The surface this binder covers is a largely nonpolar stretch of helices and loops, edged with charged side chains, on a phage tail assembly protein from Thalassospira. Every structure and binding effect described here is a computed prediction, and none has been measured.

The target sequence, possibly one domain of the protein, is: MKTSDDFNPEDIDLEGWVEPSDFGRKVQTLEYPLTVTVEDSSGKRTEEITHIEYRRPVGRDLDRLEKIEGTSKVFSATREFVHPLIFGDDRISLVKLGDLDAADSLRSMAIAFSFFPKPSRKTSAQ

The starting design, a 92-residue minibinder, is: MSKKKKMLKRMLELEKKLIEYVDEEEREEFKEKLKFYEELLKDDEVSASKKFVYFKAFLLELFALMMLSGVPEDIIREAIEAFDEILKEDKQ

The predicted pose of the binder on its target:
């Protein structure tokens, strides 16, 4: 087993843009903060999002990935895969996720696809 | 060899080519990850459909890392086109 938690512990080269979090989640630090508008009864204000936390995909998320058929729309399809993985922050809509800087978008993509666990080990039968 | 197993082998060969474009410091980690996918291909307890999802995810991770590393656009385009061709054959 090579891509498991043992191979990629929280101490392995974080590269400055991703860190492990609780329950196997990962936190991305954005190079270019994402600006969102929050509106309440008193009016509008601007907030900056500097971190995005991602949960691990579950089986339903894999169903969405199965539907990606390798078209020229891979980036938009990837955002649709990534958006439900965003944990604990409902300010980031699917449309707003498309406003990420290109580098941060690629990092988000890399994180989202780095979660795929190993299938059950084919251990030696004793 | 079944059509799906041939397609999975083609995806694995593409992954092998693409890891050479990942930054040198990360390349050894990805070579170890590649060994996992080689074993996955042989694992009869995992359905071909599930293997395909895992292989697709790994290719997409590699695409993102290649673009972050500044790999020339025409190399990335060729890789995307190879991926699309493999997926089109799966649909037949």
């Amino acid at each position: 087993m090579k891509t498991s938690d043992d191979f990629n512990p929280e101490d392995i080269d974080l590269e400055g843009w991703v860190e492990p979090s609780d329950f196997g989640r990962k936190v991305q630090t954005l190079e270019y903060p994402l600006t969102v508008t929050v509106e309440d009864s008193s009016g509008k204000r601007t907030e900056e999002i500097t971190h995005i936390e991602y949960r691990r995909p579950v089986g339903r998320d894999l169903d969405r990935l199965e539907k990606i058929e390798g078209t020229s729309k891979v980036f938009s399809a990837t955002r649709e895969f990534v958006h439900p993985l965003i944990f604990g922050d409902d300010r980031i809509s699917l449309v707003k996720l498309g406003d990420l800087d290109a580098a941060d978008s690629l990092r988000s993509m890399a994180i989202a696809f780095s979660f795929f666990p190993k299938p059950s080990r084919k251990t030696s039968a004793q | 060899m079944s059509k799906k197993k041939k397609m999975l082998k083609r995806m694995l060969e593409l992954e092998k080519k693409l890891i050479e474009y990942v930054d040198e410091e990360e390349r050894e980690e990805f070579k170890e990850k590649l060994k996992f996918y080689e074993e996955l291909l042989k694992d009869d307890e995992v359905s071909a459909s599930k293997k395909f999802v895992y292989f697709k995810a790994f290719l997409l991770e590699l695409f993102a890392l290649m673009m972050l590393s500044g790999v020339p656009e025409d190399i990335i385009r060729e890789a995307i086109e190879a991926f699309d061709e493999i997926l089109k054959e799966d649909k037949q």

The binder lays helix 3 across this surface, helix 4 meets the target loop from Glu69 to Thr71, and helix 2 holds acidic residues near the target's Asp13 and Glu15. Each mutant is made from and compared with the current lead, initially the starting design.

Under L60P, the predicted affinity of this binder falls sharply. Binder Leu60, in the middle of helix 3, rests against the target's Met109 and Phe113, and the mutant has no reliable bound structure. Proline lacks a backbone NH, so it probably disrupts the helix as well as removing leucine's nonpolar reach.

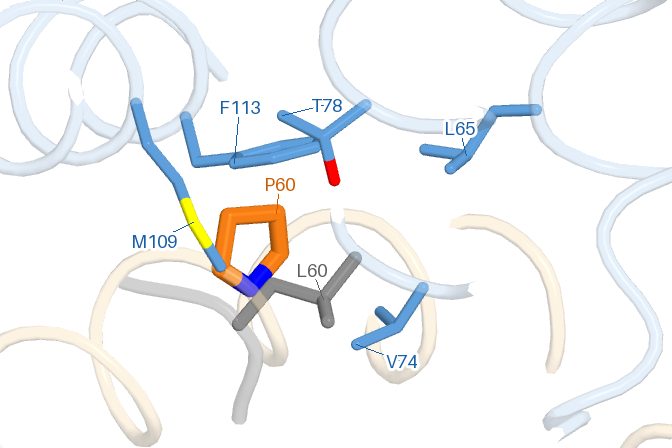
L60P is overlaid on the earlier pose near target Val74, Met109 and Phe113, with the old side chain gray, the new one orange and target residues blue. These views use one predicted model apiece and draw its polar contacts as dashes; the text goes by what most predictions agree on, which may be fewer bonds.

For the binder in complex with the target, L68K is predicted to be a strongly affinity-reducing change. Binder Leu68, late in helix 3, lies against target Ala103, Leu106 and Arg107. With lysine, no convincing complex emerges, plausibly because a positive charge suits neither the nonpolar neighbors nor the arginine.

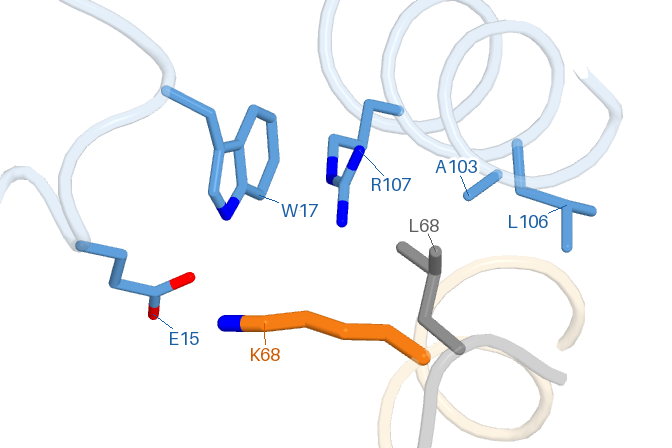
L68K is overlaid on the earlier pose beside target Ala103, Leu106 and Arg107.

Against the target, E61D+A64E makes for a much worse predicted binder. On helix 3, Glu61 touches target Phe113 and Ser114, while Ala64 faces target Met109 and Ala110. The mutant cannot be placed with confidence. A shorter side chain at 61 and a charge at 64 could each be responsible.

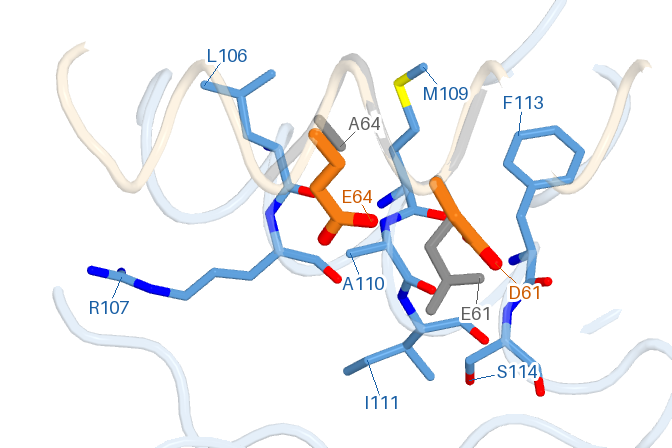
E61D+A64E is overlaid on the earlier pose near target Met109, Ala110, Phe113 and Ser114.

Under E29D+A57H, modelled affinity moves far downward. Binder Glu29, on helix 2, has no lasting target contact, whereas Ala57, on helix 3, sits against target Phe116. No dependable pose remains. Histidine may be too bulky for the alanine's space, though the two effects cannot be separated.

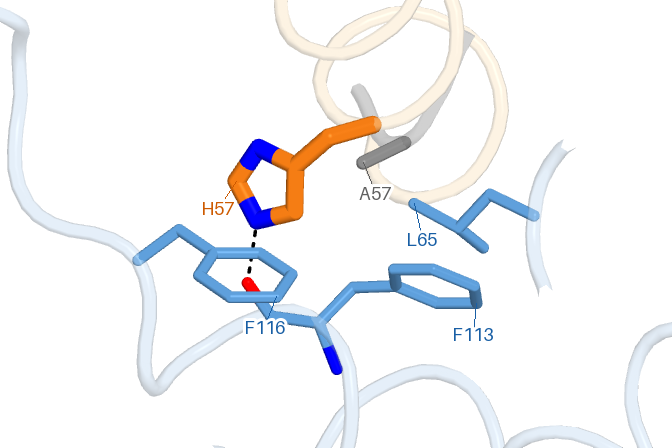
A57H is shown with target Leu65, Phe113 and Phe116.

The K56L variant is expected to reduce affinity greatly. From helix 3, Lys56 hydrogen-bonds to the backbone of target Leu65 and Ile68, where a helix gives way to a loop. Leucine cannot donate those bonds, which may be why its binding mode is left uncertain.

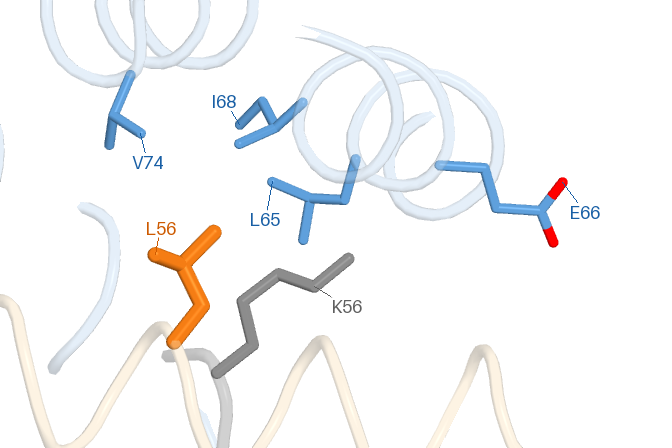
K56L is shown with target Leu65, Glu66 and Ile68.

F36Y+A64I makes for a worse binder in the prediction. On helix 2, tyrosine firms up a glancing contact with target Pro117, and on helix 3, isoleucine adds target Leu106 to Met109 and Ala110. However, binder Leu60, Glu61 and Leu65 lose their respective contacts with target Met109, Ser114 and Ala110. The larger residue at 64 may be propping the helix away, although it is not tested alone.

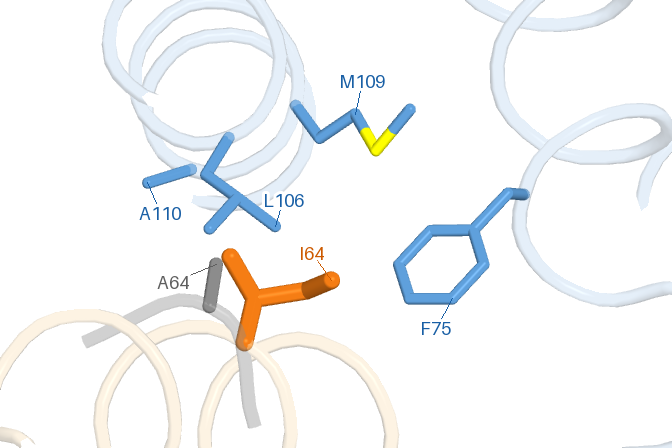
A64I is shown with target Leu106, Met109 and Ala110.

Under L60I, computed affinity moves downward. Isoleucine keeps target Phe113 but trades Met109 for Val74, the binder shifts, and its Phe83 leaves target Gly70. The two side chains are equally large and nonpolar, so shape seems to matter here, with branching next to the backbone a poorer fit.

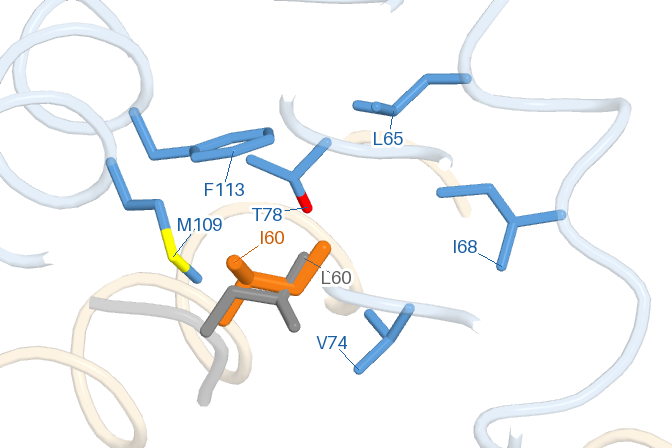
L60I is shown with target Val74, Met109 and Phe113.

In the modelled complex, E32Y+V53K is an essentially affinity-neutral change. Position 32, on helix 2, makes no stable target contact either way. Early in helix 3, Lys53 keeps valine's contacts with target Leu62, Leu65 and Glu66 and adds salt bridges to Asp63 and Glu66. Such bridges may gain little because the charges must give up water to pair. The current lead stands.

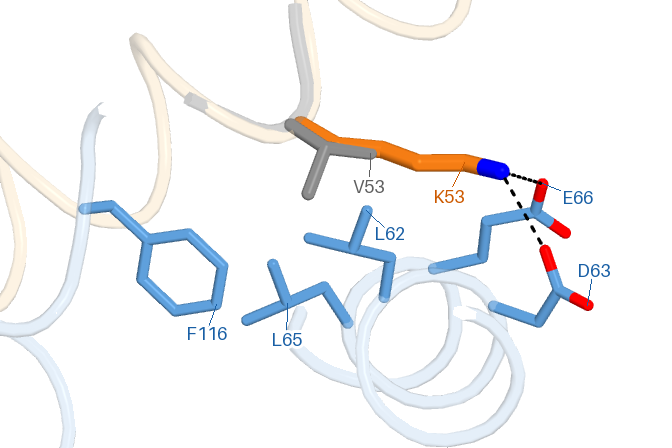
V53K is shown with target Leu62, Asp63, Leu65 and Glu66.

Against the target, K91Q leaves predicted binding about the same. At the end of helix 4, a salt bridge to target Glu69 becomes a hydrogen bond to that residue's backbone, and binder Phe83 loses touch with target Gly70. The charge pair appears replaceable, but the substitution is not kept.

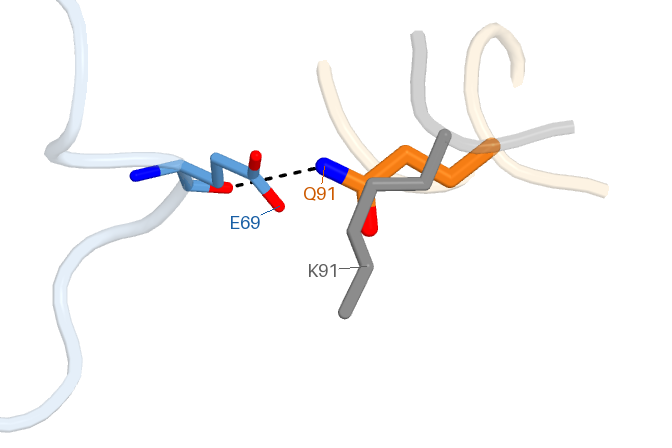
K91Q is shown beside target Glu69, with the old binder overlaid on the new pose.

Under E61R, the expected affinity declines. Like glutamate, arginine reaches target Phe113 and Ser114, but the binder settles differently. Its Lys33, Tyr37 and Phe63 find target Glu10, Pro119 and Phe75, respectively, while its Phe83 leaves target Gly70. These contacts do not readily explain the loss.

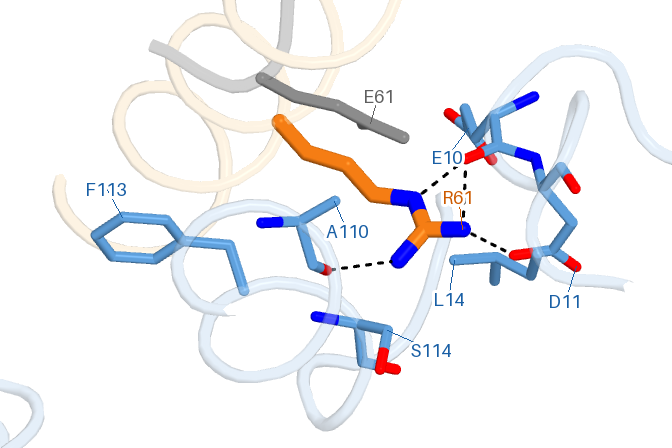
E61R is shown with target Ala110, Phe113 and Ser114.

For the bound pair, K33D+E61D is predicted to be a severely affinity-reducing change. Binder Lys33, on helix 2, only grazes target Ser114, and the mutant yields no trustworthy pose. Both mutants containing Asp61 have fared badly, which casts suspicion on that shortened side chain, but neither isolates it.

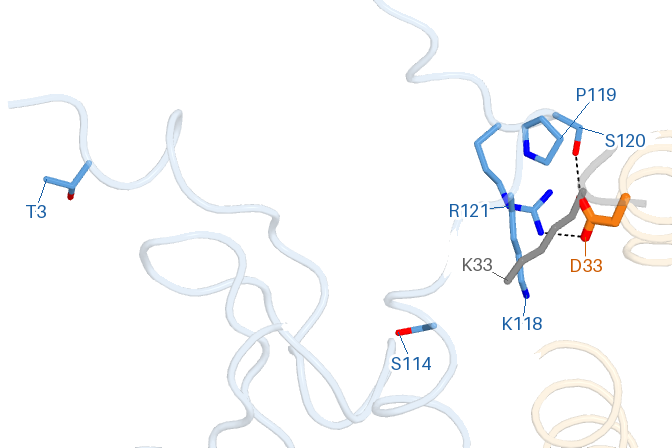
K33D is shown with target Ser114, Lys118 and Arg121.

Against the target, E29Q makes for a far better predicted binder. Where Glu29 has no lasting partner, Gln29 nestles against target Ile12 and Asp13 and hydrogen-bonds to the Asp13 backbone. The pose shifts and more of helix 2 engages: binder Glu26 meets target Leu14, Phe30 meets target Ile12, and Lys33 bonds to the backbone of target Pro9. This N-terminal target loop is rich in acidic residues, so replacing a negative charge with a neutral hydrogen-bond donor probably lets the helix approach. The mutant becomes the current lead.

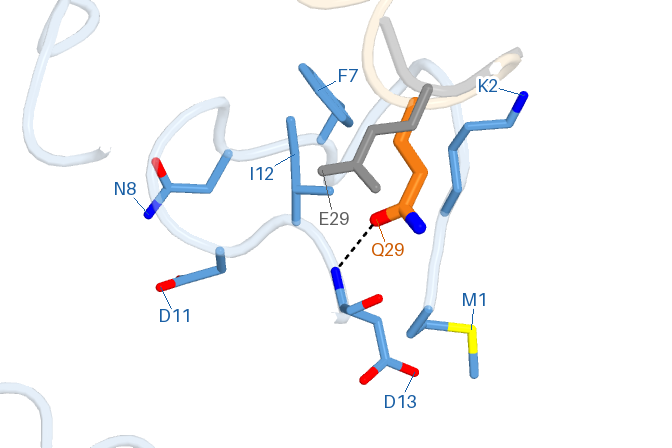
E29Q is shown with target Phe7, Asp11, Ile12 and Asp13.

Under L60F+I80M, predicted affinity moves upward. In the current lead, Leu60 touches target Ile68, Met109 and Phe113; phenylalanine keeps these and adds target Leu65 and Val74. On helix 4, Met80 rests on target Thr71 as isoleucine does, and elsewhere binder Ser49 gains a hydrogen bond to target Glu66. A better-filled nonpolar pocket at 60 is a plausible explanation, but the gain belongs to the pair. Both substitutions join E29Q in the current lead.

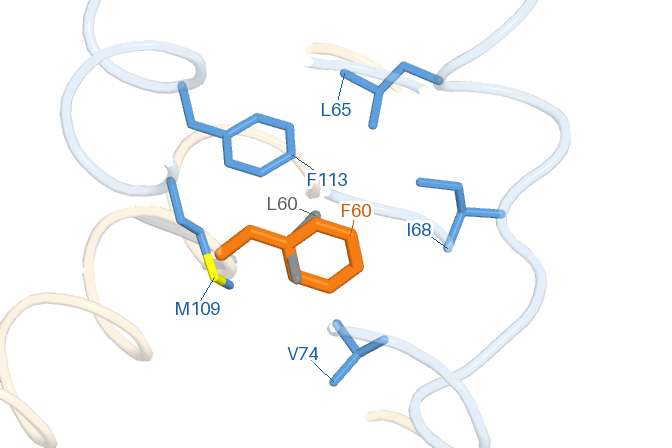
L60F is shown with target Leu65, Ile68, Val74, Met109 and Phe113.

In the computed complex, F60H+L68M is a strongly affinity-reducing change. Histidine retains only target Met109 and Phe113, giving up Leu65, Ile68 and Val74. Methionine holds target Trp17, Leu106 and Arg107 but loses Ala103, and the binder's own Leu65 parts from target Trp17 and Ala110. A smaller, polar ring probably suits the pocket poorly, though methionine may share the cost.

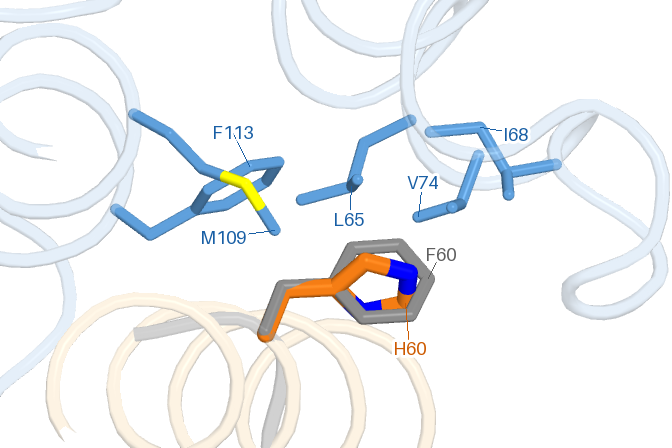
F60H is shown with target Leu65, Ile68, Val74, Met109 and Phe113.

E32K makes for a practically unchanged binder in the model. This helix 2 position now lies against target Phe7, and lysine preserves the contact. Either residue can offer the ring its carbon chain, which may be why reversing the charge matters little. The current lead keeps Glu32.

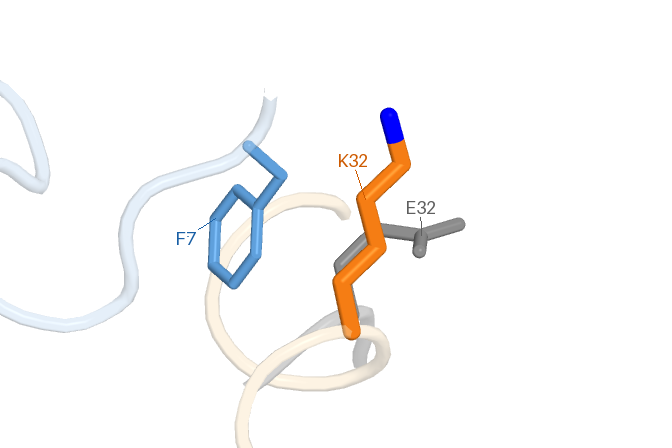
E32K is shown beside target Phe7.

Under S69F, the binder's computed affinity drops. Neither residue at this position, at the end of helix 3, touches the target consistently, yet binder Gln29 loses its contact with target Phe7. The contacts offer no direct explanation, though the bulky ring might disturb the binder's own structure.

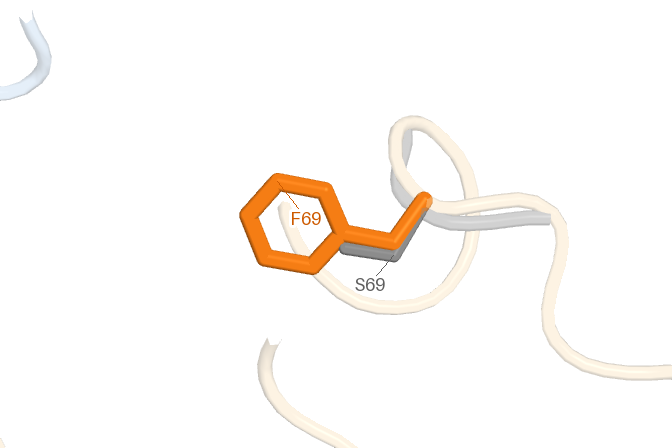
S69F is shown with no target residue close enough to be drawn.

For the binder in complex with the target, E61A is expected to be a heavily affinity-reducing change. Alanine only brushes target Phe113 and loses Ser114. Despite some new contacts elsewhere, binder Gln29 and Leu65 also let go of target Phe7 and Trp17, respectively. Since long arginine costs less than alanine does on the earlier lead's counterpart comparison, reach seems important here, although length alone does not reproduce glutamate's fit.

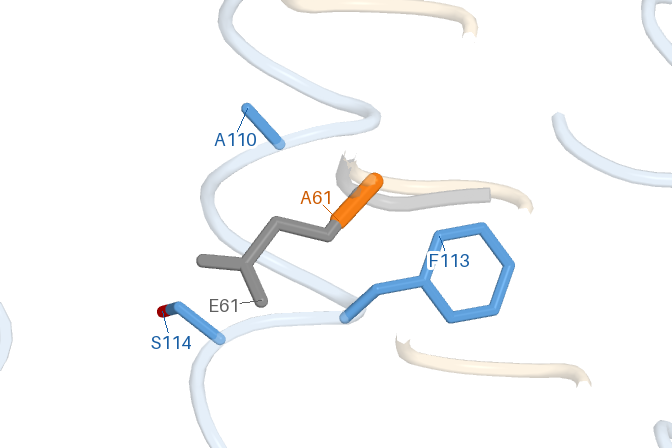
E61A is shown with target Ala110, Phe113 and Ser114.

Against the target, A64E makes for a worse predicted binder. Glutamate adds target Leu106 to alanine's Met109 and Ala110, but binder Ala57 loses target Phe113 and binder Phe60 loses target Met109. As with isoleucine, a larger residue seems to gain local contact at its neighbors' expense, and this one also brings a charge to a nonpolar patch.

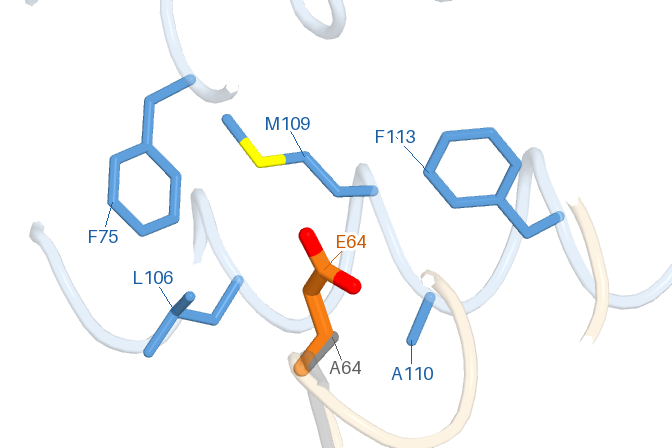
A64E is shown with target Leu106, Met109 and Ala110.

The best design overall carries E29Q+L60F+I80M. It is predicted to bind far better than the starting design, with a confidently modelled interface.

Its sequence is: MSKKKKMLKRMLELEKKLIEYVDEEEREQFKEKLKFYEELLKDDEVSASKKFVYFKAFLFELFALMMLSGVPEDIIREAMEAFDEILKEDKQ

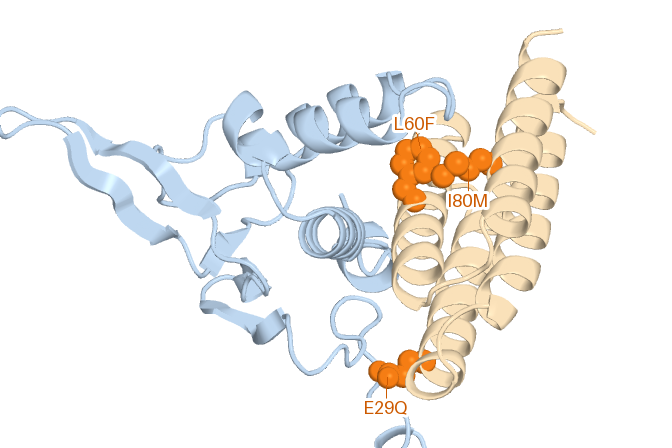
The whole final complex shows the target in pale blue, the binder in pale orange and the side chains that differ from the start as orange spheres.

The predictions favor a binder whose helix 3 fits closely against the target's nonpolar helices. Position 60 does best with a large hydrophobic side chain, phenylalanine as tested alongside Met80, among target Leu65, Ile68, Val74, Met109 and Phe113. Leucine is preferred at 68, against target Trp17 and Leu106, and small alanine at 64 and probably 57. Two polar residues complete this face: Lys56 donates hydrogen bonds to the target backbone, and Glu61 reaches target Phe113 and Ser114.

On helix 2, the predictions favor neutral glutamine at 29, which brings the target's acidic N-terminal loop into the interface. Binder positions 32, 53 and 91 tolerate the replacements tried, and extra salt bridges bring no evident benefit. The changes to avoid are proline, branching next to the backbone or probably a polar ring at 60, lysine at 68, bulk or charge at 64, a shortened or positive side chain at 61, loss of the donor at 56, a negative charge at 29 and a bulky ring at 69.